Q: The target is antibiotic biosynthesis monooxygenase from an Alphaproteobacteria bacterium: MPKIIEKGTPMSQVMIVVEFETKPEHRSQFIDLMREHAERSRRDDGCLQFDLMLPKDDDKHVFLVEKWRDQEALEAHAKGPMPGNTYKDWIVGRKVARGAPAD

The starting antibody Fv, numbered sequentially along each chain, is: VH: EVQLVESGGGLVQPGGSLRLSCAASGYDFTIYDIHWVRQAPGKGLEWVARVDPLDEFKSYNQKFKGRFTLSVDNSKNTAYLQMNSLRAEDTAVYYCARGFGSWWGQGTLVTVSS VL: DIQMTQSPSSLSASVGDRVTITCRSSQSVRYSNNINFLHWYQQKPGKAPKLLIYTASNLQSGVPSRFSGSGSGTDFTLTISSLQPEDFATYFCSQSYLEPWTFGQGTKVEIK

Predicted complex (target, then binder):
Amino acid sequence: MPKIIEKGTPMSQVMIVVEFETKPEHRSQFIDLMREHAERSRRDDGCLQFDLMLPKDDDKHVFLVEKWRDQEALEAHAKGPMPGNTYKDWIVGRKVARGAPAD
Amino acid sequence: EVQLVESGGGLVQPGGSLRLSCAASGYDFTIYDIHWVRQAPGKGLEWVARVDPLDEFKSYNQKFKGRFTLSVDNSKNTAYLQMNSLRAEDTAVYYCARGFGSWWGQGTLVTVSS
Amino acid sequence: DIQMTQSPSSLSASVGDRVTITCRSSQSVRYSNNINFLHWYQQKPGKAPKLLIYTASNLQSGVPSRFSGSGSGTDFTLTISSLQPEDFATYFCSQSYLEPWTFGQGTKVEIK
Repeated sequence: MPKIIEKGTPMSQVMIVVEFETKPEHRSQFIDLMREHAERSRRDDGCLQFDLMLPKDDDKHVFLVEKWRDQEALEAHAKGPMPGNTYKDWIVGRKVARGAPAD
Repeated sequence: EVQLVESGGGLVQPGGSLRLSCAASGYDFTIYDIHWVRQAPGKGLEWVARVDPLDEFKSYNQKFKGRFTLSVDNSKNTAYLQMNSLRAEDTAVYYCARGFGSWWGQGTLVTVSS
Repeated sequence: DIQMTQSPSSLSASVGDRVTITCRSSQSVRYSNNINFLHWYQQKPGKAPKLLIYTASNLQSGVPSRFSGSGSGTDFTLTISSLQPEDFATYFCSQSYLEPWTFGQGTKVEIK
């Protein structure tokens, strides 16, 4: 019970999965930027998970897996330093799934 | 060719409302943030708000205290800025811009005057 | 809010001159490594701004190579190596490090 309060609850938590398709000539730049973004984001209040995933046997996509204590924490993060416009010329596109943890 | 075209500006009385449109073409509208930036006559540039068209995340300059709201219609590649409770100091040319301003519209003039 | 201060407010120059404009932020706009969220724009009367330099030192596509940007942290410089007739305009810096995004007051470059 007490530990859940510090991290929020599954009902309050927000999970986000972002799939980026990178341009071949910019893939390494994109990954380097996103490593630094993940490192900074993990220090934000309410960040429970912020992981960069490189798919096995796929050199086109990069995934970002996020979990936040609540919507308020996510919104505070989104108002801070964001690399968004830095990398958008390096990608073909992105897909976003947003929800709550099932457990 | 990338284009951003603002519309919806005009003359309005204090306390009135206007909705500005930013119609985008020539690129995948969902890739870049759309920003609204205004410029009062003879003055500098002031950031108003941004929206990410893909997930519709919106962020506003708190100076406007909820008087302005953003929306998007991805089927029309268009972002909207709803401006309410307008004041004389809101008189400006309003621009929409893509990303870090890699492309800007021509601007639309809003005049708030009795 | 991060204040952006440009210097000078205006200058007069001749075609062919080297022109330097500085921009200082009230706090660091360095994101990480070589990324500073500092951008430079040109604006001519009655026209929208045009991006010249993004992230301190990256030249925007289609911008002549006589434009360059440098600096890190809080102190930044836009340089025009050989001023051309079409460069007479007002120049702005901006930061996108923290919201609200803010602009310098502008530097007007006039023909002598």

A: All structures and effects on binding here are a model's predictions, not measurements.

Q: The first trial is VH Ile31→Phe/VL Leu98→Arg. In CDR-H1, Ile31 touches target Lys88; in CDR-L3, Leu98 meets target Gly80 and Pro81. What happens?

A: The modelled interface improves, making this the current lead. Phe31 spreads across target Lys88, Ile91, Val92 and Gly93, and its backbone hydrogen-bonds to Lys88. Arg98 only grazes target residues 79–81, and VH Asp33 loses its salt bridge to Lys88. The ring's wider coverage may explain the gain, though neither mutation is tested alone.

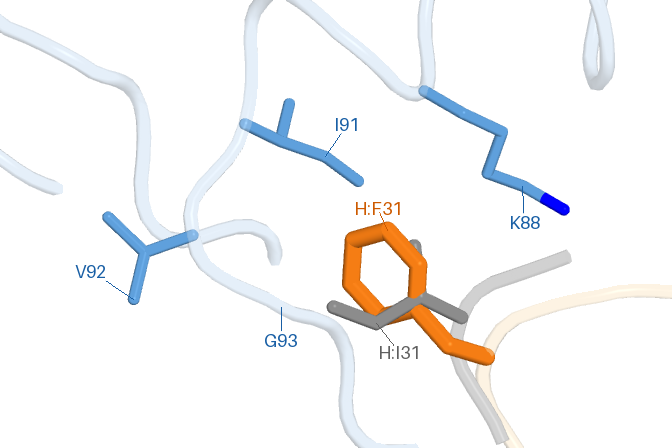
VH Ile31→Phe beside target Lys88, Ile91, Val92 and Gly93, with the old side chain gray, the new orange and the target blue. Dashes in these pictures mark polar contacts in a single prediction; the text follows the consensus of the predictions, so the two can differ.

Q: Next is VL Ser32→Thr/Asn34→Asp in CDR-L1. Ser32 now just brushes target Glu36, and Asn34 has no lasting contact.

A: The pair is predicted to be advantageous and joins the lead. Thr32 rests against Glu36, perhaps helped by its extra methyl group. Asp34 makes no stable contact, so its contribution is unclear.

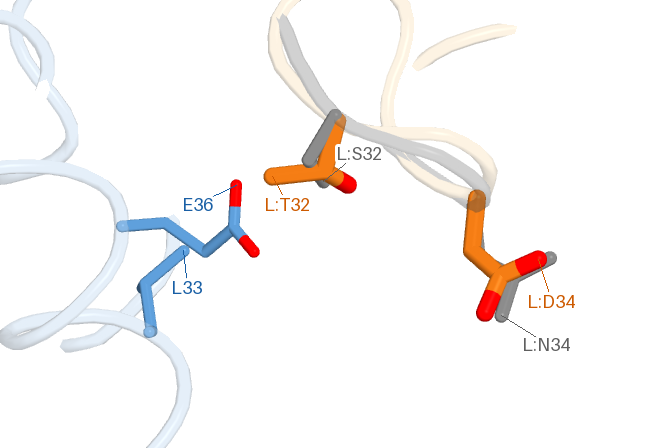
VL Ser32→Thr/Asn34→Asp with target Leu33 and Glu36.

Q: And VL Phe37→Leu/Glu99→Gln? Phe37 lies against target Pro81 and Met82, while Glu99 touches target Lys79 and shares a backbone hydrogen bond with it.

A: This is more likely to bind, by the model, and becomes the current lead. Gln99 keeps those contacts and hydrogen-bonds to the target Ala78 backbone, which VH Arg50 releases. Leu37 makes only light contact, but VL Tyr31 gains target Met82, and VL Ile35 and VH Phe100 reach target Thr86. The amide may help because, unlike a carboxylate, it can donate a hydrogen bond.

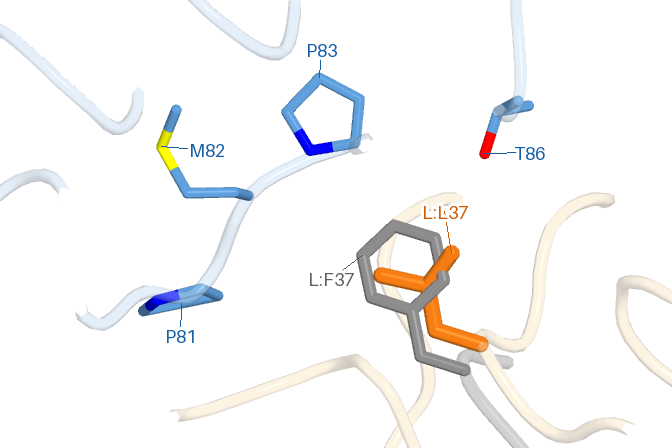
VL Phe37→Leu near target Pro81, Met82, Pro83 and Thr86.

Q: What about VH Asp52→Asn/VL Ile35→Pro? Asp52, in CDR-H2, forms a salt bridge with target Arg94; Ile35 touches target Leu33 and Thr86.

A: The modelled interface deteriorates sharply, so the lead stands. Asn52 offers Arg94 only a neutral hydrogen bond, Pro35 loses contact, and VL Arg30 and Tyr31 lose backbone bonds to target Arg40. Both the missing charge and a proline-distorted loop could contribute.

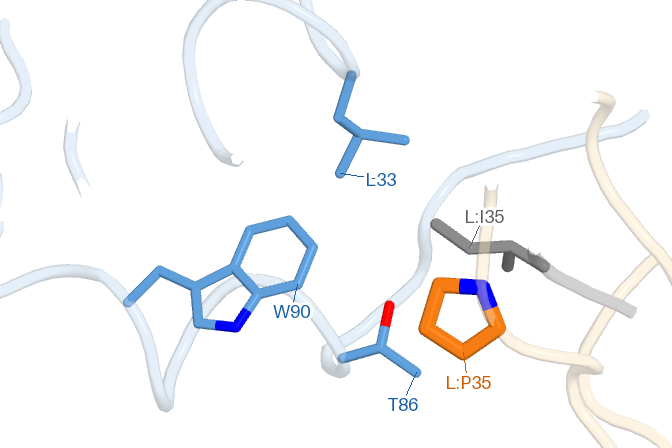
VL Ile35→Pro with target Leu33, Thr86 and Trp90.

Q: Suppose it is VH Asp52→Asn/Asp55→Tyr. Asp52 pairs with target Arg94, while Asp55 pairs with target Arg98 and touches Val96.

A: That is far less likely to bind, by the model. Tyr55 lies against target Ile16, Val96 and Arg98, but Asn52 disengages and both salt bridges disappear. Added bulk apparently cannot replace charge opposite these arginines.

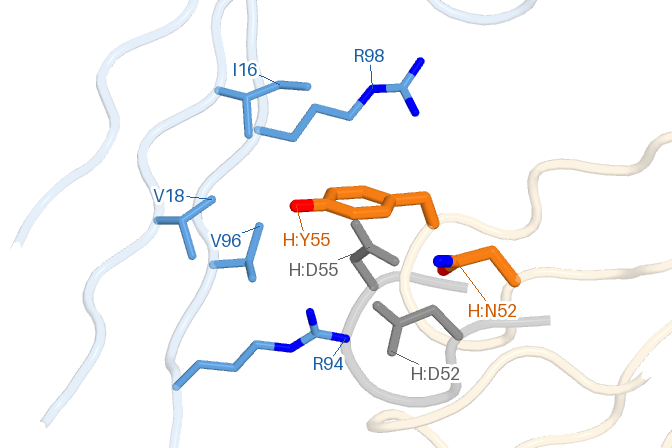
VH Asp55→Tyr/Asp52→Asn with target Ile16, Val18, Arg94, Val96 and Arg98.

Q: How does VH Asp55→Met/Phe57→Trp fare? It replaces the partner of target Arg98 and a ring lying along target Leu74, Glu75 and Ala78.

A: It is predicted to be severely damaging. Met55 retains only Val96, and Trp57 only Leu74. The salt bridge is gone, and the larger ring may fit this helix poorly.

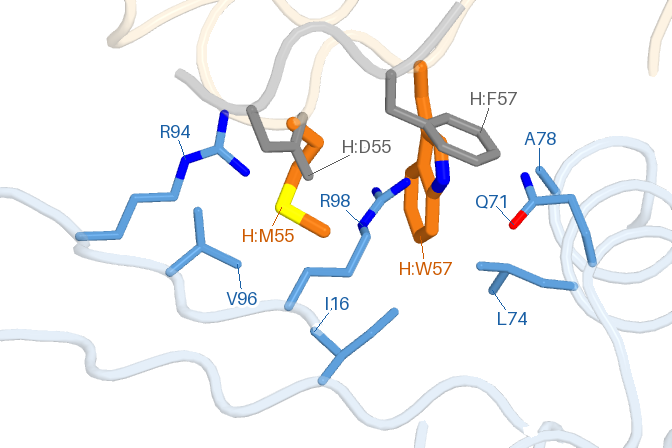
VH Phe57→Trp/Asp55→Met with target Ile16, Gln71, Leu74, Ala78, Arg94, Val96 and Arg98.

Q: Consider VH Asp52→Asn/VL Tyr31→Thr. Asp52 pairs with target Arg94. Tyr31 sits among target Leu33, His37, Arg40 and residues 81–83, hydrogen-bonding to His37 and, through its backbone, to Arg40.

A: Binding is much less likely, by the model, which finds no reliable placement for the antibody. New contacts cannot be read. Threonine is probably too small for tyrosine's site, but the charge at VH 52 is also removed.

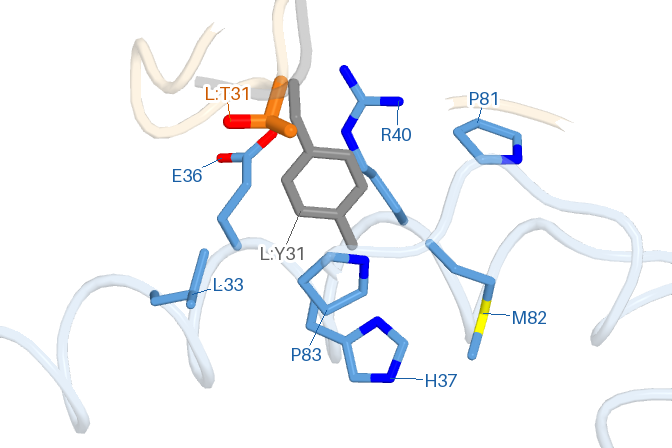
VL Tyr31→Thr, laid onto the earlier design's pose, with target Leu33, Glu36, His37, Arg40, Pro81, Met82 and Pro83.

Q: What of VH Tyr32→Phe/VL Tyr97→His? Tyr32 touches target Lys88. Tyr97 touches target Pro81, hydrogen-bonds to Arg40 and shares a backbone bond with Met82.

A: The modelled interface deteriorates. Phe32 keeps Lys88 and His97 keeps Pro81, but both hydrogen bonds go, as does VL Arg30's bond to Arg40. Histidine may be too short to reach that arginine.

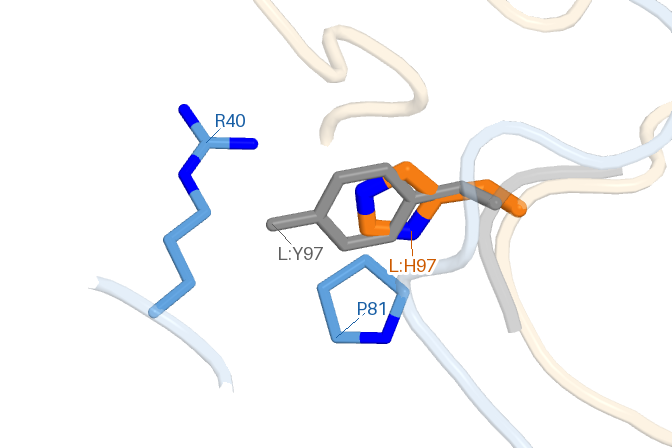
VL Tyr97→His with target Arg40 and Pro81.

Q: Now take VH Phe31→Ser/Asp55→Gly, at the ring covering target Lys88 and residues 91–93, and the acid facing target Arg98.

A: The prediction is heavy damage. Ser31 only skims the target and Gly55 loses contact. VH Glu56 picks up Arg98, but VH Asp52 loses Arg94. Removing both side chains probably loosens the heavy chain's hold.

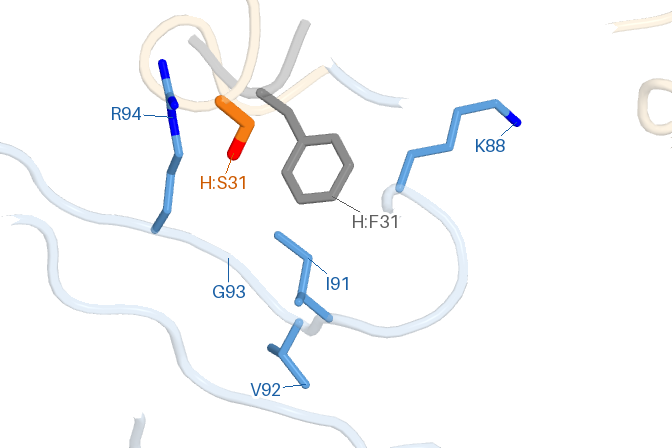
VH Phe31→Ser with target Lys88, Ile91, Val92, Gly93 and Arg94.

Q: And VH Leu54→Asn/Gly99→Arg? Leu54 lies along target Arg94, Lys95 and Val96; Gly99, in CDR-H3, scarcely meets target Asn85.

A: This is less likely to bind, by the model. Asn54 keeps Val96 and bonds to the Arg94 backbone. Arg99 bonds to the Asn85 backbone, touches target Lys88 and forms a salt bridge with target Asp89. These polar gains may not repay their loss of water and the missing leucine, though the contacts leave the cause uncertain.

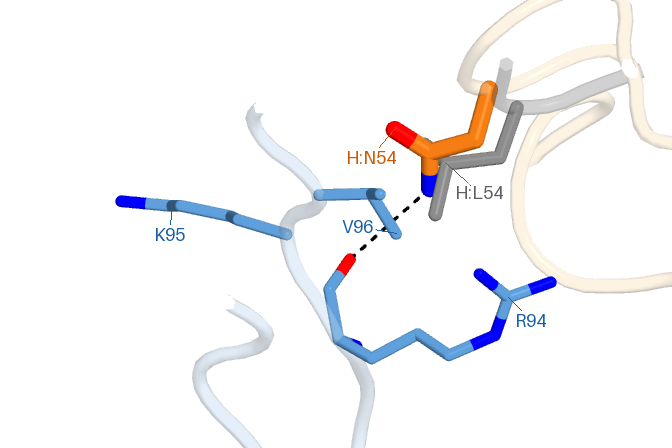
VH Leu54→Asn with target Arg94, Lys95 and Val96.

Q: What follows from VH Asp52→Glu/VL Arg30→Tyr? Asp52 pairs with target Arg94, and Arg30's backbone bonds to target Arg40.

A: The pair is predicted to be tolerated, with no gain, so the lead stays. Glu52 preserves the salt bridge, while Tyr30 makes no lasting contact. Charge seems to matter more than length at VH 52.

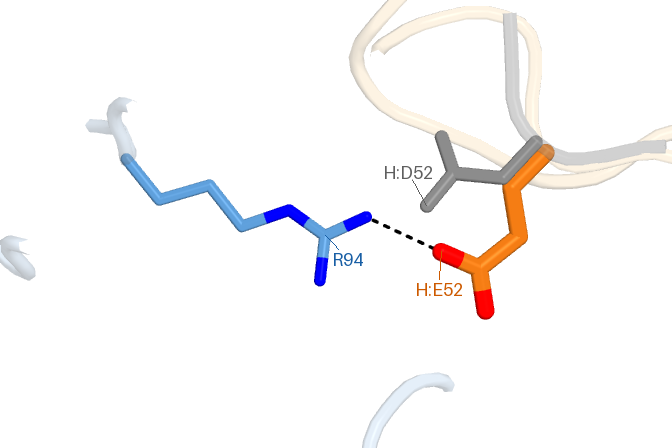
VH Asp52→Glu with target Arg94.

Q: How about VL Arg30→Pro/Leu37→Gly? Arg30 has that backbone bond, and Leu37 lightly touches target Met82, Pro83 and Thr86.

A: The modelled interface deteriorates badly. Neither new residue holds a contact, and VL Tyr31 no longer nestles against target His37 and Arg40. Rigid proline and flexible glycine may together unsettle CDR-L1.

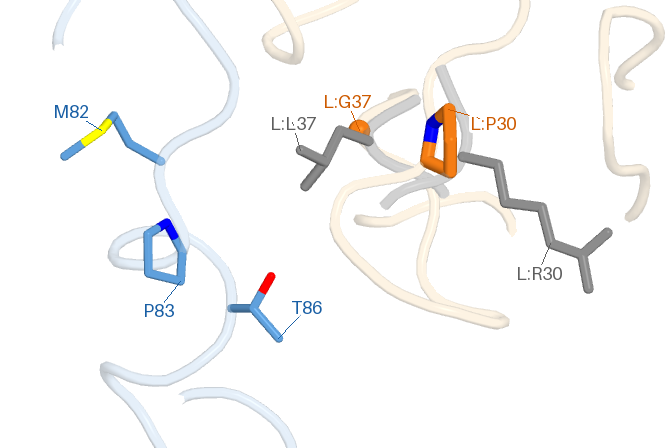
VL Leu37→Gly/Arg30→Pro with target Met82, Pro83 and Thr86.

Q: Then comes VH Phe31→Met/Asp52→Tyr, changing the ring over target Lys88 and residues 91–93, and the partner of target Arg94.

A: The design is far less likely to bind, by the model. The pose shifts: Met31 meets target Lys95, while Tyr52 touches Arg94 and Val96 and bonds to the Arg94 backbone. VH Asp33 takes over the salt bridge, but VH Tyr32, Leu54 and Phe100 lose contacts, suggesting a poorer overall fit.

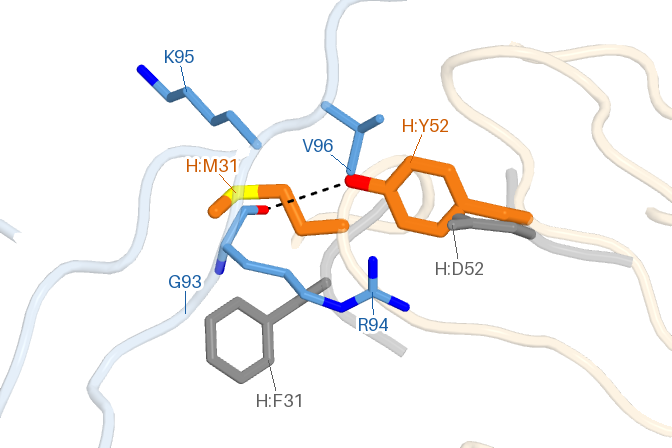
VH Phe31→Met/Asp52→Tyr, with the old binder laid onto the new pose, near target Gly93, Arg94, Lys95 and Val96.

Q: What does VH Tyr32→Gly/VL Tyr97→Thr do? Tyr32 touches target Lys88; Tyr97 engages target Arg40, Pro81 and Met82.

A: It is predicted to be highly damaging, and the complex has no trustworthy arrangement. Losing an aromatic contact from each chain is a plausible cause.

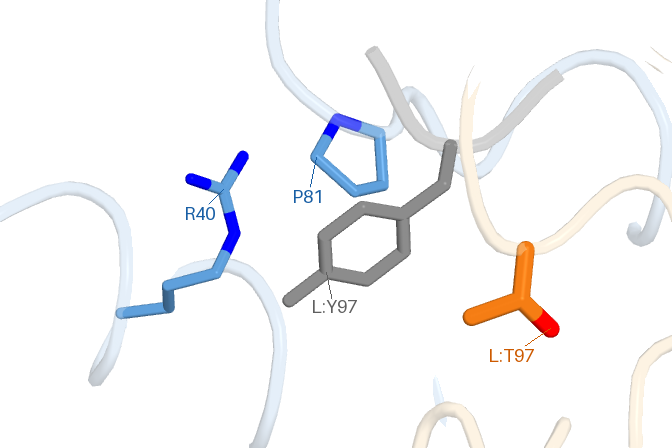
VL Tyr97→Thr with target Arg40 and Pro81.

Q: And VL Arg30→Asp/Thr55→Asn? Arg30's backbone bonds to target Arg40, and Thr55, in CDR-L2, grazes target Thr86.

A: The modelled interface holds about level, leaving the lead in place. Asn55 hydrogen-bonds to Thr86, but VH Phe100 loses that residue and Asp30 makes no stable contact. Gains and losses may cancel, and arginine looks dispensable at VL 30.

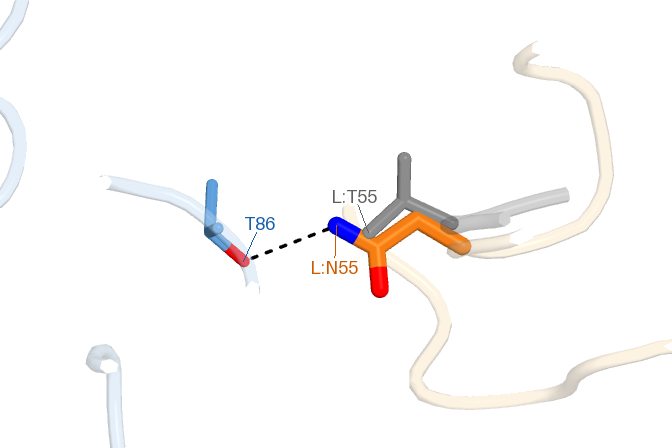
VL Thr55→Asn with target Thr86.

Q: Consider VL Tyr97→Gly/Gln99→Arg. Tyr97 engages target Arg40, Pro81 and Met82, while Gln99 bonds to the backbone of target Ala78 and Lys79.

A: The modelled interface deteriorates greatly. Arg99 still bonds to both backbones, but Gly97 loses Arg40 and only brushes Pro81 and Met82. VH Asp55 and Phe57 also shed contacts. Every replacement of Tyr97 accompanies a decline, which points toward the missing tyrosine.

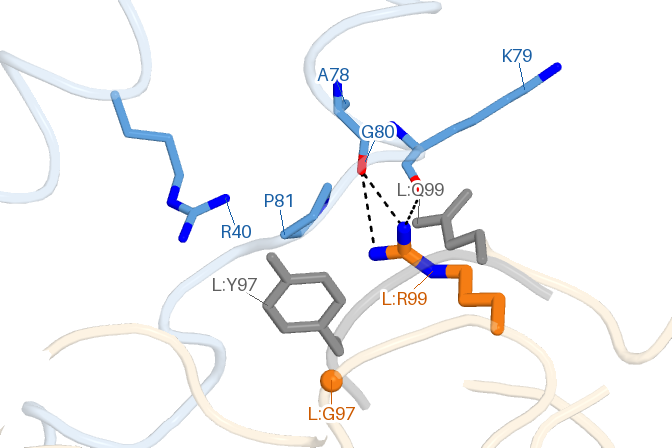
VL Tyr97→Gly/Gln99→Arg with target Arg40, Ala78, Lys79, Gly80 and Pro81.

Q: What about VH Phe100→Asp/VL Leu37→Phe? Phe100 touches target Asn85 and Thr86; Leu37 skims target Met82, Pro83 and Thr86.

A: This is predicted to be tolerated but does not displace the lead. Asp100 keeps Asn85, which gains a bond from the VH Gly99 backbone. The restored Phe37 regains target Pro81 and Met82, while VL Tyr31 loses Met82 and VL Ile35 loses Thr86. The contacts seem to trade evenly.

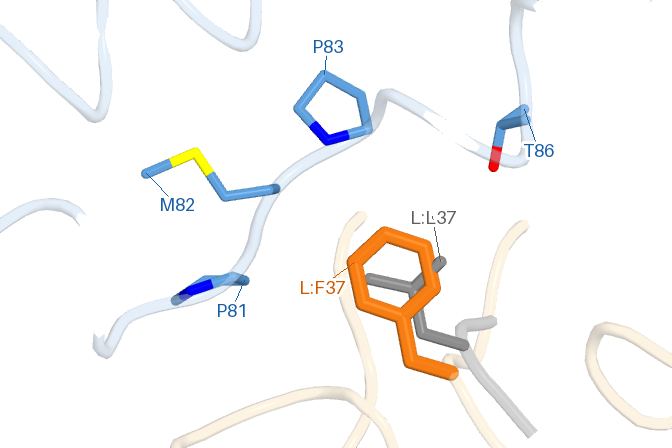
VL Leu37→Phe with target Pro81, Met82, Pro83 and Thr86.

Q: Which design is best overall?

A: The lead from the third trial, carrying VH Ile31→Phe and VL Ser32→Thr/Asn34→Asp/Phe37→Leu/Leu98→Arg/Glu99→Gln. By the model, it is far more likely to bind than the start, and its interface is confidently predicted.

Its sequence is: VH: EVQLVESGGGLVQPGGSLRLSCAASGYDFTFYDIHWVRQAPGKGLEWVARVDPLDEFKSYNQKFKGRFTLSVDNSKNTAYLQMNSLRAEDTAVYYCARGFGSWWGQGTLVTVSS VL: DIQMTQSPSSLSASVGDRVTITCRSSQSVRYTNDINLLHWYQQKPGKAPKLLIYTASNLQSGVPSRFSGSGSGTDFTLTISSLQPEDFATYFCSQSYRQPWTFGQGTKVEIK

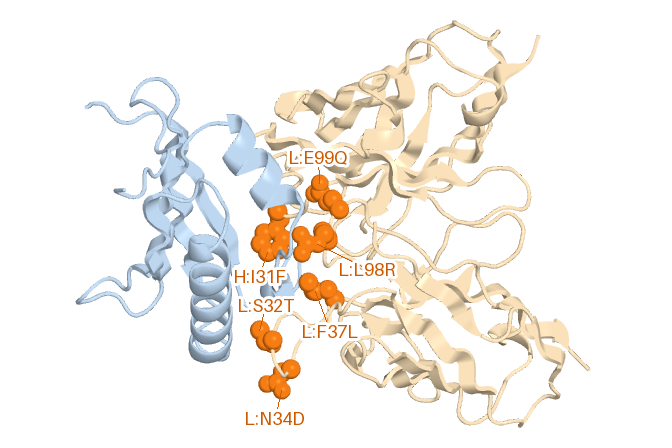
The whole final complex, with the target pale blue, the binder pale orange and side chains that differ from the start as orange spheres.

Q: What does this target want from a binder?

A: Although mutations come in pairs and individual roles remain inferences, the predictions favor acids at VH 52 and 55, facing target Arg94 and Arg98, with aspartate or glutamate at 52. They favor nonpolar cover nearby: VH Phe31 over target Lys88 and residues 91–93, Leu54 along residues 94–96, and Phe57 against the helix bearing Leu74 and Ala78.

On VL, they favor Tyr31 and Tyr97 around target His37, Arg40 and the 81–83 loop, supported by Thr32 at Glu36, Ile35 at Leu33 and Thr86, and Gln99 bonding to the Ala78–Lys79 backbone. VL 30 and VH 100 look more permissive.

The predictions argue against neutralizing the two acids, shrinking the contacting aromatics, or putting proline or glycine at the CDR-L1 positions tried.